Nanobody variants against an ABM domain protein

The target is an ABM domain-containing protein from the Terrabacteria group.

Target sequence: MIVVRRTYVPNPGTGGSLLALVRQASEEMASAGFGKPRILRTAFGDHGTLITEQPWDSLADYDASRERVRATSAITQVFEQIYPLLAATHNTEVLIEVE

Starting nanobody, numbered sequentially along the chain: EVQLVESGGGLVQAGGSLRLFCAASGFSVSFAGMAWLRQAPGKRREWVADINDDGFTFYADSVKDRFTISRDNAKNTVSLQMNSLKPEDTAIYFCARGGSYVVIAERDNDPYYDYWGQGTQVTVSS

Co-folded model of the target and the binder:
């Protein structure tokens, strides 16, 4: 099993708008039949940072999903609104569960 | 081992086109942010374009609407289609991978990228 972690660092003053859009993206992911990500924000650490964590059965399942996500306009339209609020793009980590 | 190898550079007349390729090994480009940067003689390296792991593309203002970054997951390559080339596009072009965990970094900042290719020369003559 793997966990895909994404980190979003908002531009100053955009944190509330970013959270709303990340919530919307999570709902669109669920509506498209993907697992709903956990949404976390820092209590201590980098202020305003949002983190999502989404489990996948395998790297192959995650890899296969990439084309489907890119083809889902409801998801991509939300992400098009997210990126202008960020200093860059999101950061993605693909983590492998250790037994 | 992670490796990035650029190709497709060369000499072209102003207004012409070139397509650069970056062959990746040791990882899948479908899971990573990939970027093109360039360095003209006597200048700092500057960000040109990137494509994130979701396939969204981003461009520097100086190349917007002329350059297109794309990814071929089956070939594990990233490419940069460069149209309407100008003499100021003359530079060494580098392929780079975004770091696996980078919280805050500027795209022009070298530590934002964890692996680099050797570069390919693009020369645009008038």
């Amino acid at each position: 099993m793997i966990v895909v972690r994404r980190t979003y660092v908002p531009n100053p003053g955009t944190g509330g708008s970013l959270l709303a859009l990340v919530r919307q993206a999570s709902e669109e992911m669920a509506s498209a039949g993907f697992g709903k990500p956990r949404i976390l924000r820092t209590a201590f650490g980098d202020h305003g940072t949002l983190i999502t964590e989404q489990p996948w059965d395998s790297l192959a399942d995650y890899d296969a999903s990439r084309e489907r996500v890119r083809a889902t306009s409801a998801i991509t339209q939300v992400f098009e609104q997210i990126y202008p609020l960020l200093a860059a793009t999101h950061n993605t980590e693909v983590l492998i569960e250790v037994e | 081992e992670v490796q990035l190898v650029e190709s497709g550079g060369g000499l072209v007349q102003a207004g012409g086109s070139l397509r650069l390729f970056c062959a990746a090994s040791g990882f899948s480009v479908s899971f990573a942010g990939m970027a093109w940067l360039r360095q003209a003689p006597g200048k700092r390296r500057e960000w040109v374009a990137d494509i994130n792991d979701d396939g969204f593309t981003f461009y520097a203002d100086s190349v917007k609407d002329r350059f297109t970054i794309s990814r071929d997951n089956a070939k594990n390559t990233v490419s940069l289609q460069m149209n309407s080339l100008k003499p100021e596009d003359t530079a060494i072009y580098f392929c780079a991978r975004g770091g696996s965990y980078v919280v805050i970094a500027e795209r022009d900042n070298d530590p934002y990228y964890d692996y680099w290719g050797q570069g390919t020369q693009v020369t645009v003559s008038s």

All structures and binding changes here are computed by a model rather than measured.

Step 1. S100K/Y101I/V103P alters CDR3, where S100 grazes target N91 and E93, Y101 has no steady partner, and V103 rests on target D46. Computed binding goes up, and this becomes the working design. K100 and I101 both meet target N91, P103 lies near target A87 and A88, and binder V102 pairs backbones with target T89. The loop probably fits this stretch better as a whole.

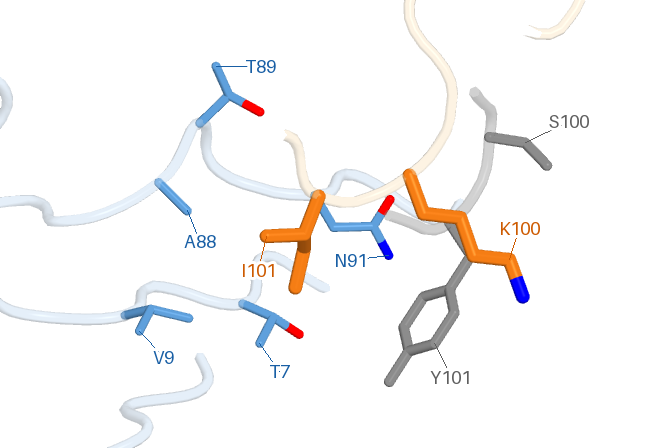
Y101I/S100K near target T7, V9 and N91, with the old binder overlaid on the new pose, old side chains gray, new ones orange and target residues blue. In every panel, a dashed line is a polar contact in that particular model; the description keeps to bonds found in a majority of the models.

Step 2. F56L/F58V/K100R replaces F56, which covers target T76, F79, E80 and Y83, along with F58 on target Y83 and K100 on target N91. The variant underperforms badly in silico. No reliable pose emerges, but smaller aliphatic side chains may cover this helical surface poorly.

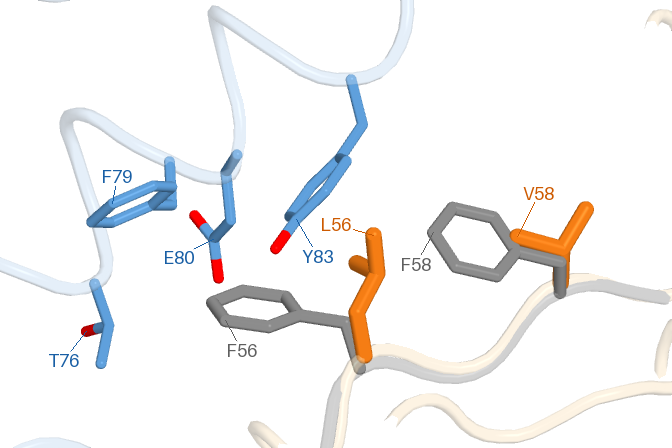
F56L/F58V overlaid on the earlier pose, beside target T76, F79, E80 and Y83.

Step 3. F58V/R107Q changes the ring against target Y83 and an arginine that only brushes target T89. Computed binding drops steeply, and the model cannot place the binder with confidence. Losing the ring is the likelier cause, though it is not isolated.

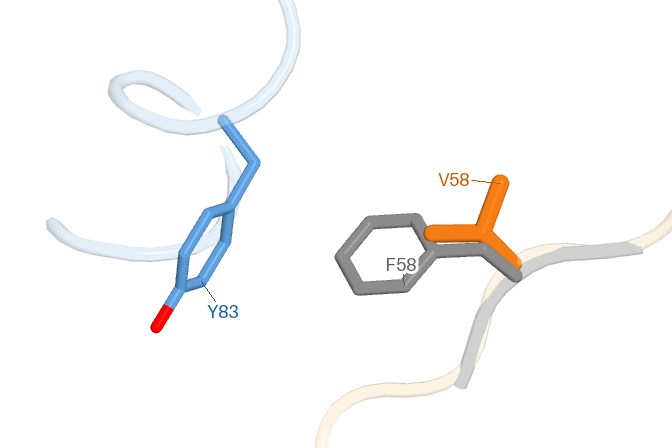
F58V overlaid on the earlier pose, beside target Y83.

Step 4. In N52Q/K100T/I104E, the outgoing N52 hydrogen-bonds to target Y83 and touches H90, K100 meets target N91, and I104 lies on target A87 and A88, pairing backbones with A87. The set is predicted to be severely damaging. The pose is uncertain, so contacts cannot explain why.

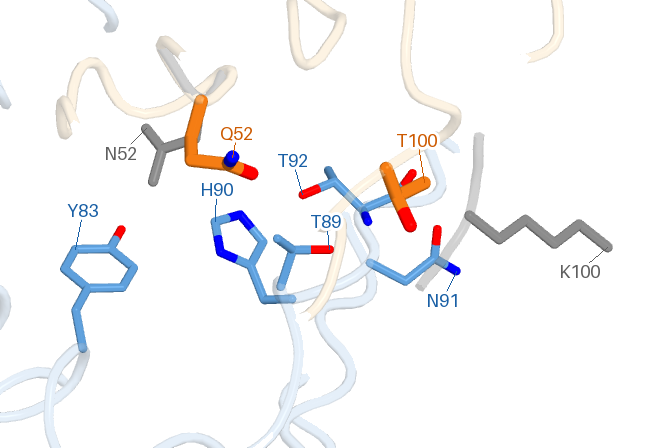
K100T/N52Q overlaid on the earlier pose, near target Y83, H90 and N91.

Step 5. N52A/D54T/K100Q revisits N52 and K100 and replaces D54, which forms salt bridges with target R6 and R66 and a hydrogen bond with Y83. It is predicted to destabilize the complex greatly. No dependable pose results, but removing a carboxylate beside arginines is plausibly costly.

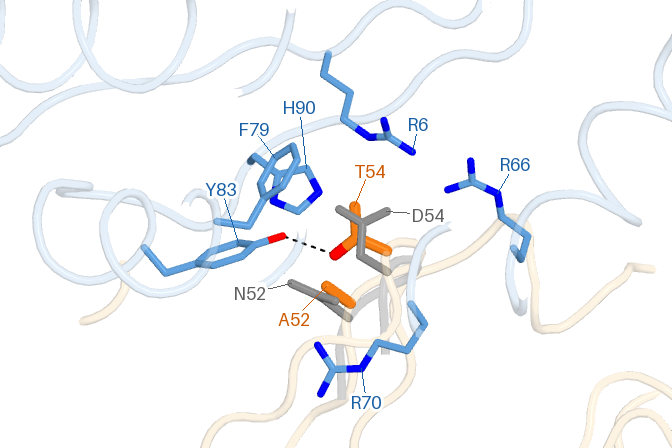
D54T/N52A with target R6, R66, Y83 and H90.

Step 6. P103L/I104V changes the residues beside target A87 and A88, where I104 makes the firmer contact. Computed binding is about level, and the working design stays. L103 grazes target D46, V104 has no steady partner, and binder V102 loses its backbone pairing. Binder N52 and F58 regain target T89, which may compensate.

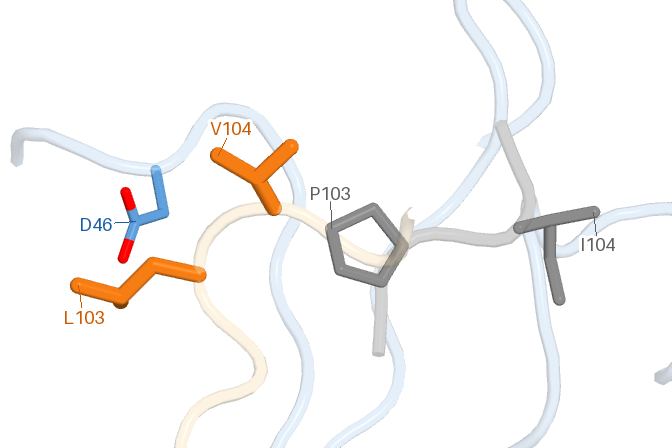
I104V/P103L near target D46, with the old binder overlaid on the new pose.

Step 7. F56Y/I101F adds a hydroxyl to the ring on target T76, F79, E80 and Y83, and enlarges the residue on target N91. The pair strongly outperforms the working design in silico and is carried forward. Y56 keeps the old contacts and reaches target R70, while F101 spreads across target T7, V9 and N91. Broader aromatic coverage probably helps, though either mutation could dominate.

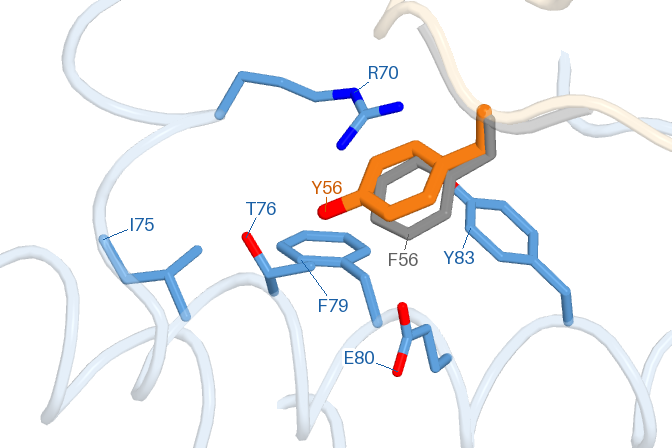
F56Y among target R70, T76, F79, E80 and Y83.

Step 8. V102L/P103M/I104R rewrites the segment along target A87, A88 and T89, where V102 and I104 supply backbone hydrogen bonds. Computed binding goes far down. There is no trustworthy pose to inspect, but the longer side chains may not fit so close to the target loop.

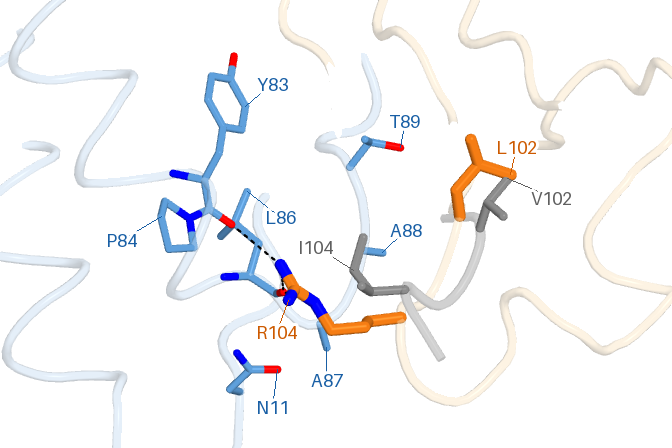
I104R/V102L beside target A87, A88 and T89.

Step 9. G55D/Y56F/R107N replaces G55, whose backbone hydrogen-bonds to target R70, strips the hydroxyl from Y56, also on R70, and changes the unengaged R107. The combination is predicted to be very damaging. D55 forms a salt bridge with target R70, but F56 lacks the contacts with target R70 and T76. The new charge pair apparently cannot offset reduced ring coverage or the loss of glycine's flexibility.

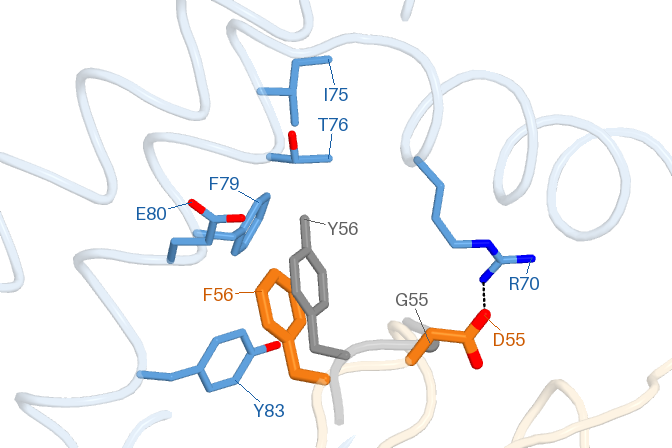
Y56F/G55D with target R70, T76, F79 and Y83.

Step 10. S28T/G98Q/Y112N changes binder residues with no steady hold on the target. It is predicted to be advantageous and becomes the working design. Q98 just reaches target T89, while T28 and N112 stay unengaged. Target R66 gains contact with binder F31 and loses its salt bridge to binder D54. These shifts do not clearly explain the gain.

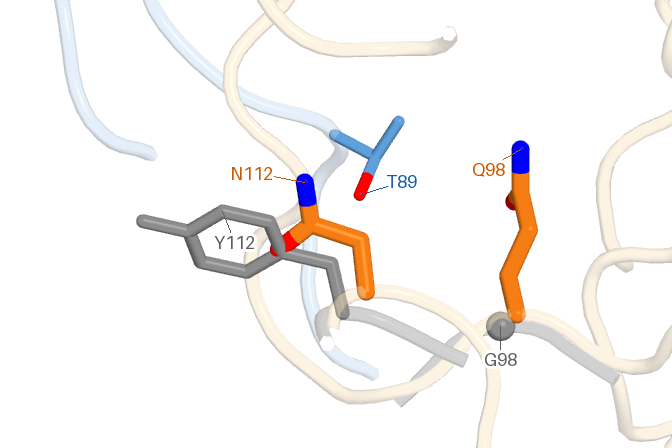
G98Q/Y112N with target T89.

Step 11. S30G/D54E/I104L changes S30, whose backbone bonds to target R66, D54, which engages target R6 and Y83, and I104 on target A87 and A88. Computed binding goes down. E54 and L104 keep their predecessors' partners, but G30 disengages, and binder F31 and D53 also lose target R66. A looser fit around that arginine may be responsible.

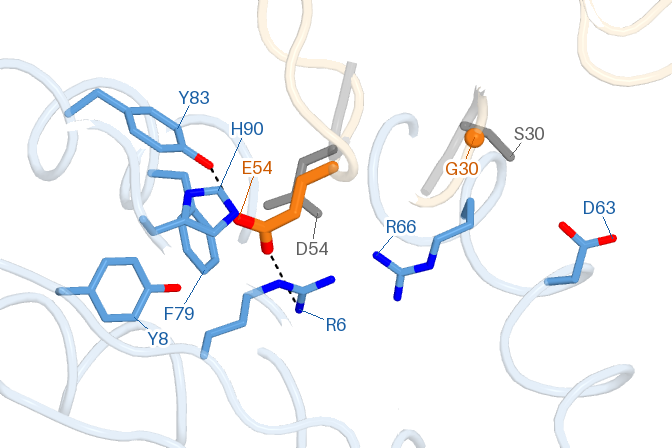
D54E/S30G with target R6, D63, R66 and Y83.

Step 12. D53K/F58T reverses the charge of D53, which hydrogen-bonds to target H90, T92 and R66, and removes the F58 ring from target Y83. In silico, it underperforms by a wide margin. K53 still reaches target T92 and the H90 backbone, but T58 finds no steady partner and binder N52 loses its bond to target Y83. Both a positive charge near the target's arginines and the missing ring could contribute.

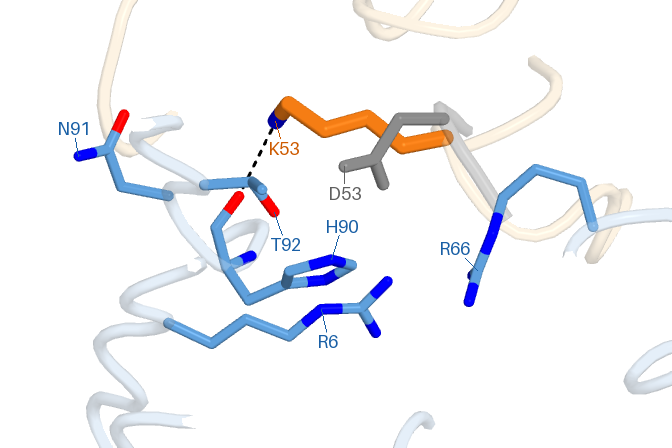
D53K among target R6, R66, H90 and T92.

Step 13. F31R/D53E/I104A replaces the ring lying on target Y62, D63 and R66, lengthens the acid at target H90 and T92, and trims the residue on target A87 and A88. Computed binding falls sharply. R31 forms a salt bridge with target D63 and touches L59, but E53 and A104 keep only glancing contacts. Glutamate may be too long for the hydrogen bonds that aspartate makes.

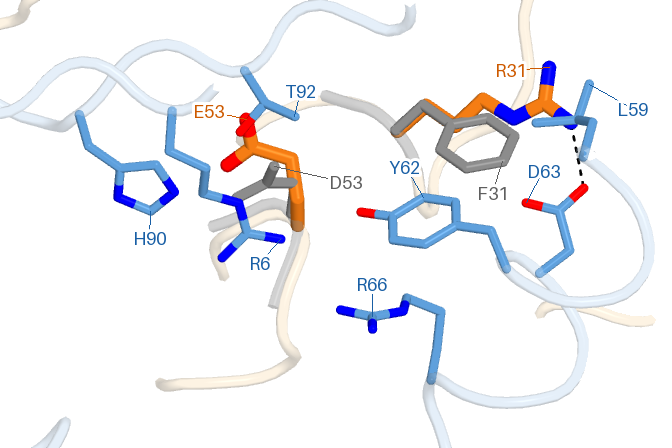
F31R/D53E with target Y62, D63, R66, H90 and T92.

Step 14. G55N/I104M changes a glycine now only skimming target R70 and the isoleucine on target A87 and A88. The pair is predicted to destabilize the complex. N55 engages target R70 and M104 adds target L86 and T89, yet binder S30, F31 and D53 all lose target R66. That loss may outweigh the additions, even with binder D54 bridging to R66 again.

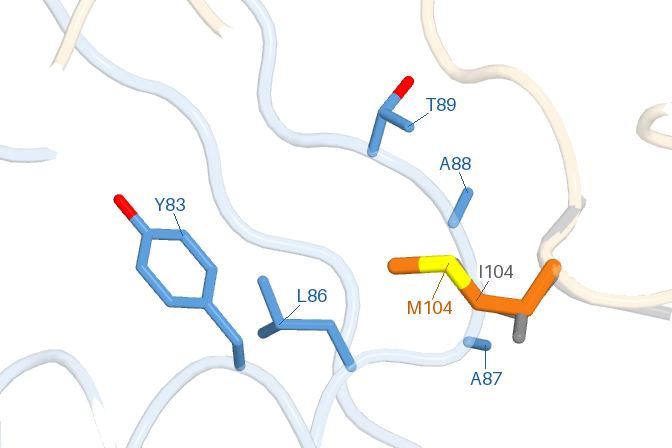
I104M along target L86, A87, A88 and T89.

Step 15. V102T/I104E puts polar side chains on the residues that pair backbones with target T89 and A87. The predicted damage is large. Both pairings disappear, with T102 merely brushing target V9 and E104 disengaged. Step 6 loses these bonds without a penalty while staying hydrophobic, so polarity or the lack of compensating T89 contacts may matter here.

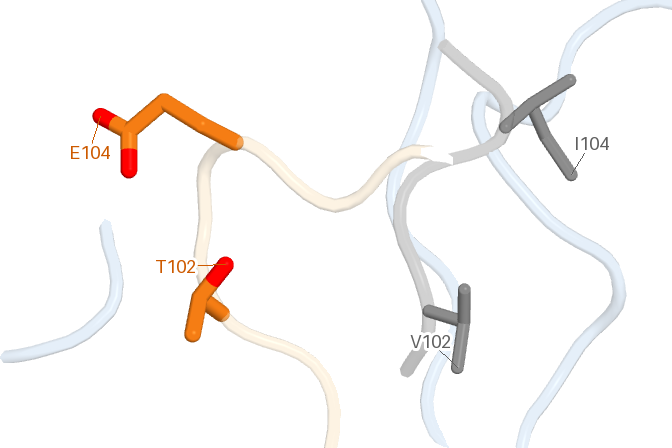
V102T/I104E with the old binder overlaid on the new pose and no target residue near enough to draw.

Step 16. D53S/I104L shortens the residue bonded to target R66, H90 and T92 and reshapes the one on target A87 and A88. Computed binding is much lower. L104 keeps the old contacts and adds target T89, whereas S53 holds only target T92. This points to the lost aspartate as the likelier cause.

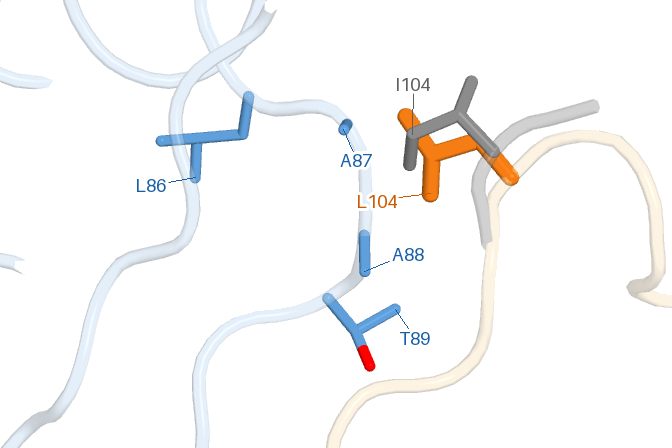
I104L beside target L86, A87, A88 and T89.

Step 17. D54Q/F101Q/I104W neutralizes the partner of target R6, removes the ring on target T7, V9 and N91, and enlarges the residue on target A87 and A88. The variant heavily underperforms in silico. Q54 keeps the bond to target Y83 but cannot form a salt bridge, Q101 bonds to the target T89 backbone instead of packing, and W104 only grazes target V9. Lost charge pairing and lost packing are both plausible causes.

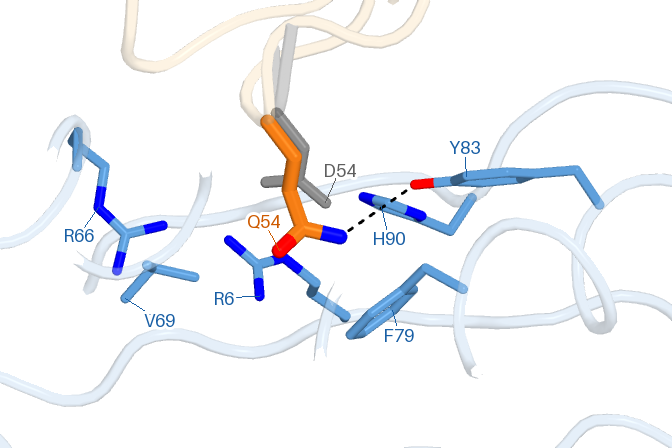
D54Q among target R6, F79, Y83 and H90.

Step 18. F31W/G55D/F101S enlarges the ring on target Y62, D63 and R66, adds an acid near target R70, and removes the ring on target T7, V9 and N91. Computed binding declines. W31 meets target L59, Y62 and D63, hydrogen-bonding to the last. D55 touches target R70 as binder Y56 loses it, and S101 bonds to the target T89 backbone. The new polar contacts probably do not repay the lost aromatic packing.

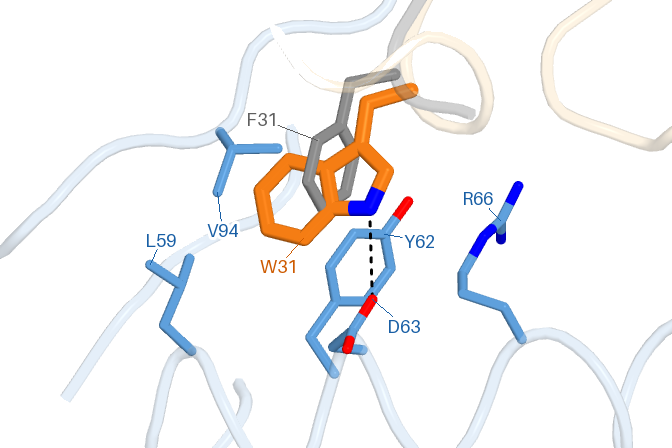
F31W with target L59, Y62, D63 and R66.

The best design is the one from step 10, with computed binding far above the start. It carries S28T/F56Y/G98Q/S100K/Y101F/V103P/Y112N, and its interface is predicted with confidence.

Final sequence: EVQLVESGGGLVQAGGSLRLFCAASGFTVSFAGMAWLRQAPGKRREWVADINDDGYTFYADSVKDRFTISRDNAKNTVSLQMNSLKPEDTAIYFCARQGKFVPIAERDNDPNYDYWGQGTQVTVSS

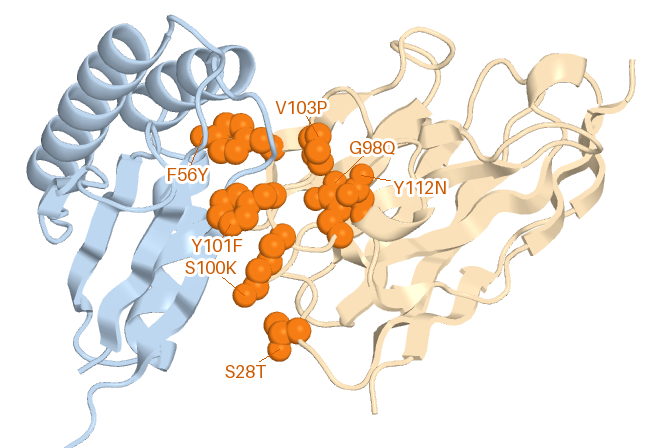
The whole final complex, with the target pale blue, the binder pale orange and side chains that differ from the start as orange spheres.

The predictions favor a CDR2 with short polar residues beside aromatic ones, although the mutations come in groups and each preference is an inference. Binder N52, D53 and D54 supply hydrogen bonds to target Y83, H90 and T92 and a salt bridge to target R6. Binder Y56 and F58 cover the helical surface around target Y83, with the tyrosine extending to R70. In CDR1, F31 lies on target Y62, D63 and R66, and the S30 backbone also holds R66.

In CDR3, the predictions favor K100 on target N91, phenylalanine at 101 across target T7, V9 and N91, and moderately sized hydrophobic residues at 102 and 104 along target A87 to T89. Leucine at 103 with valine at 104 is predicted to be tolerated.

They disfavor shrinking the binder's rings, lengthening or neutralizing its aspartates at 53 and 54, putting positive charge at 31 or 53, replacing G55, and placing charged or very bulky residues at 104. An added salt bridge or hydrogen bond does not ensure better computed binding when established contacts are lost alongside it.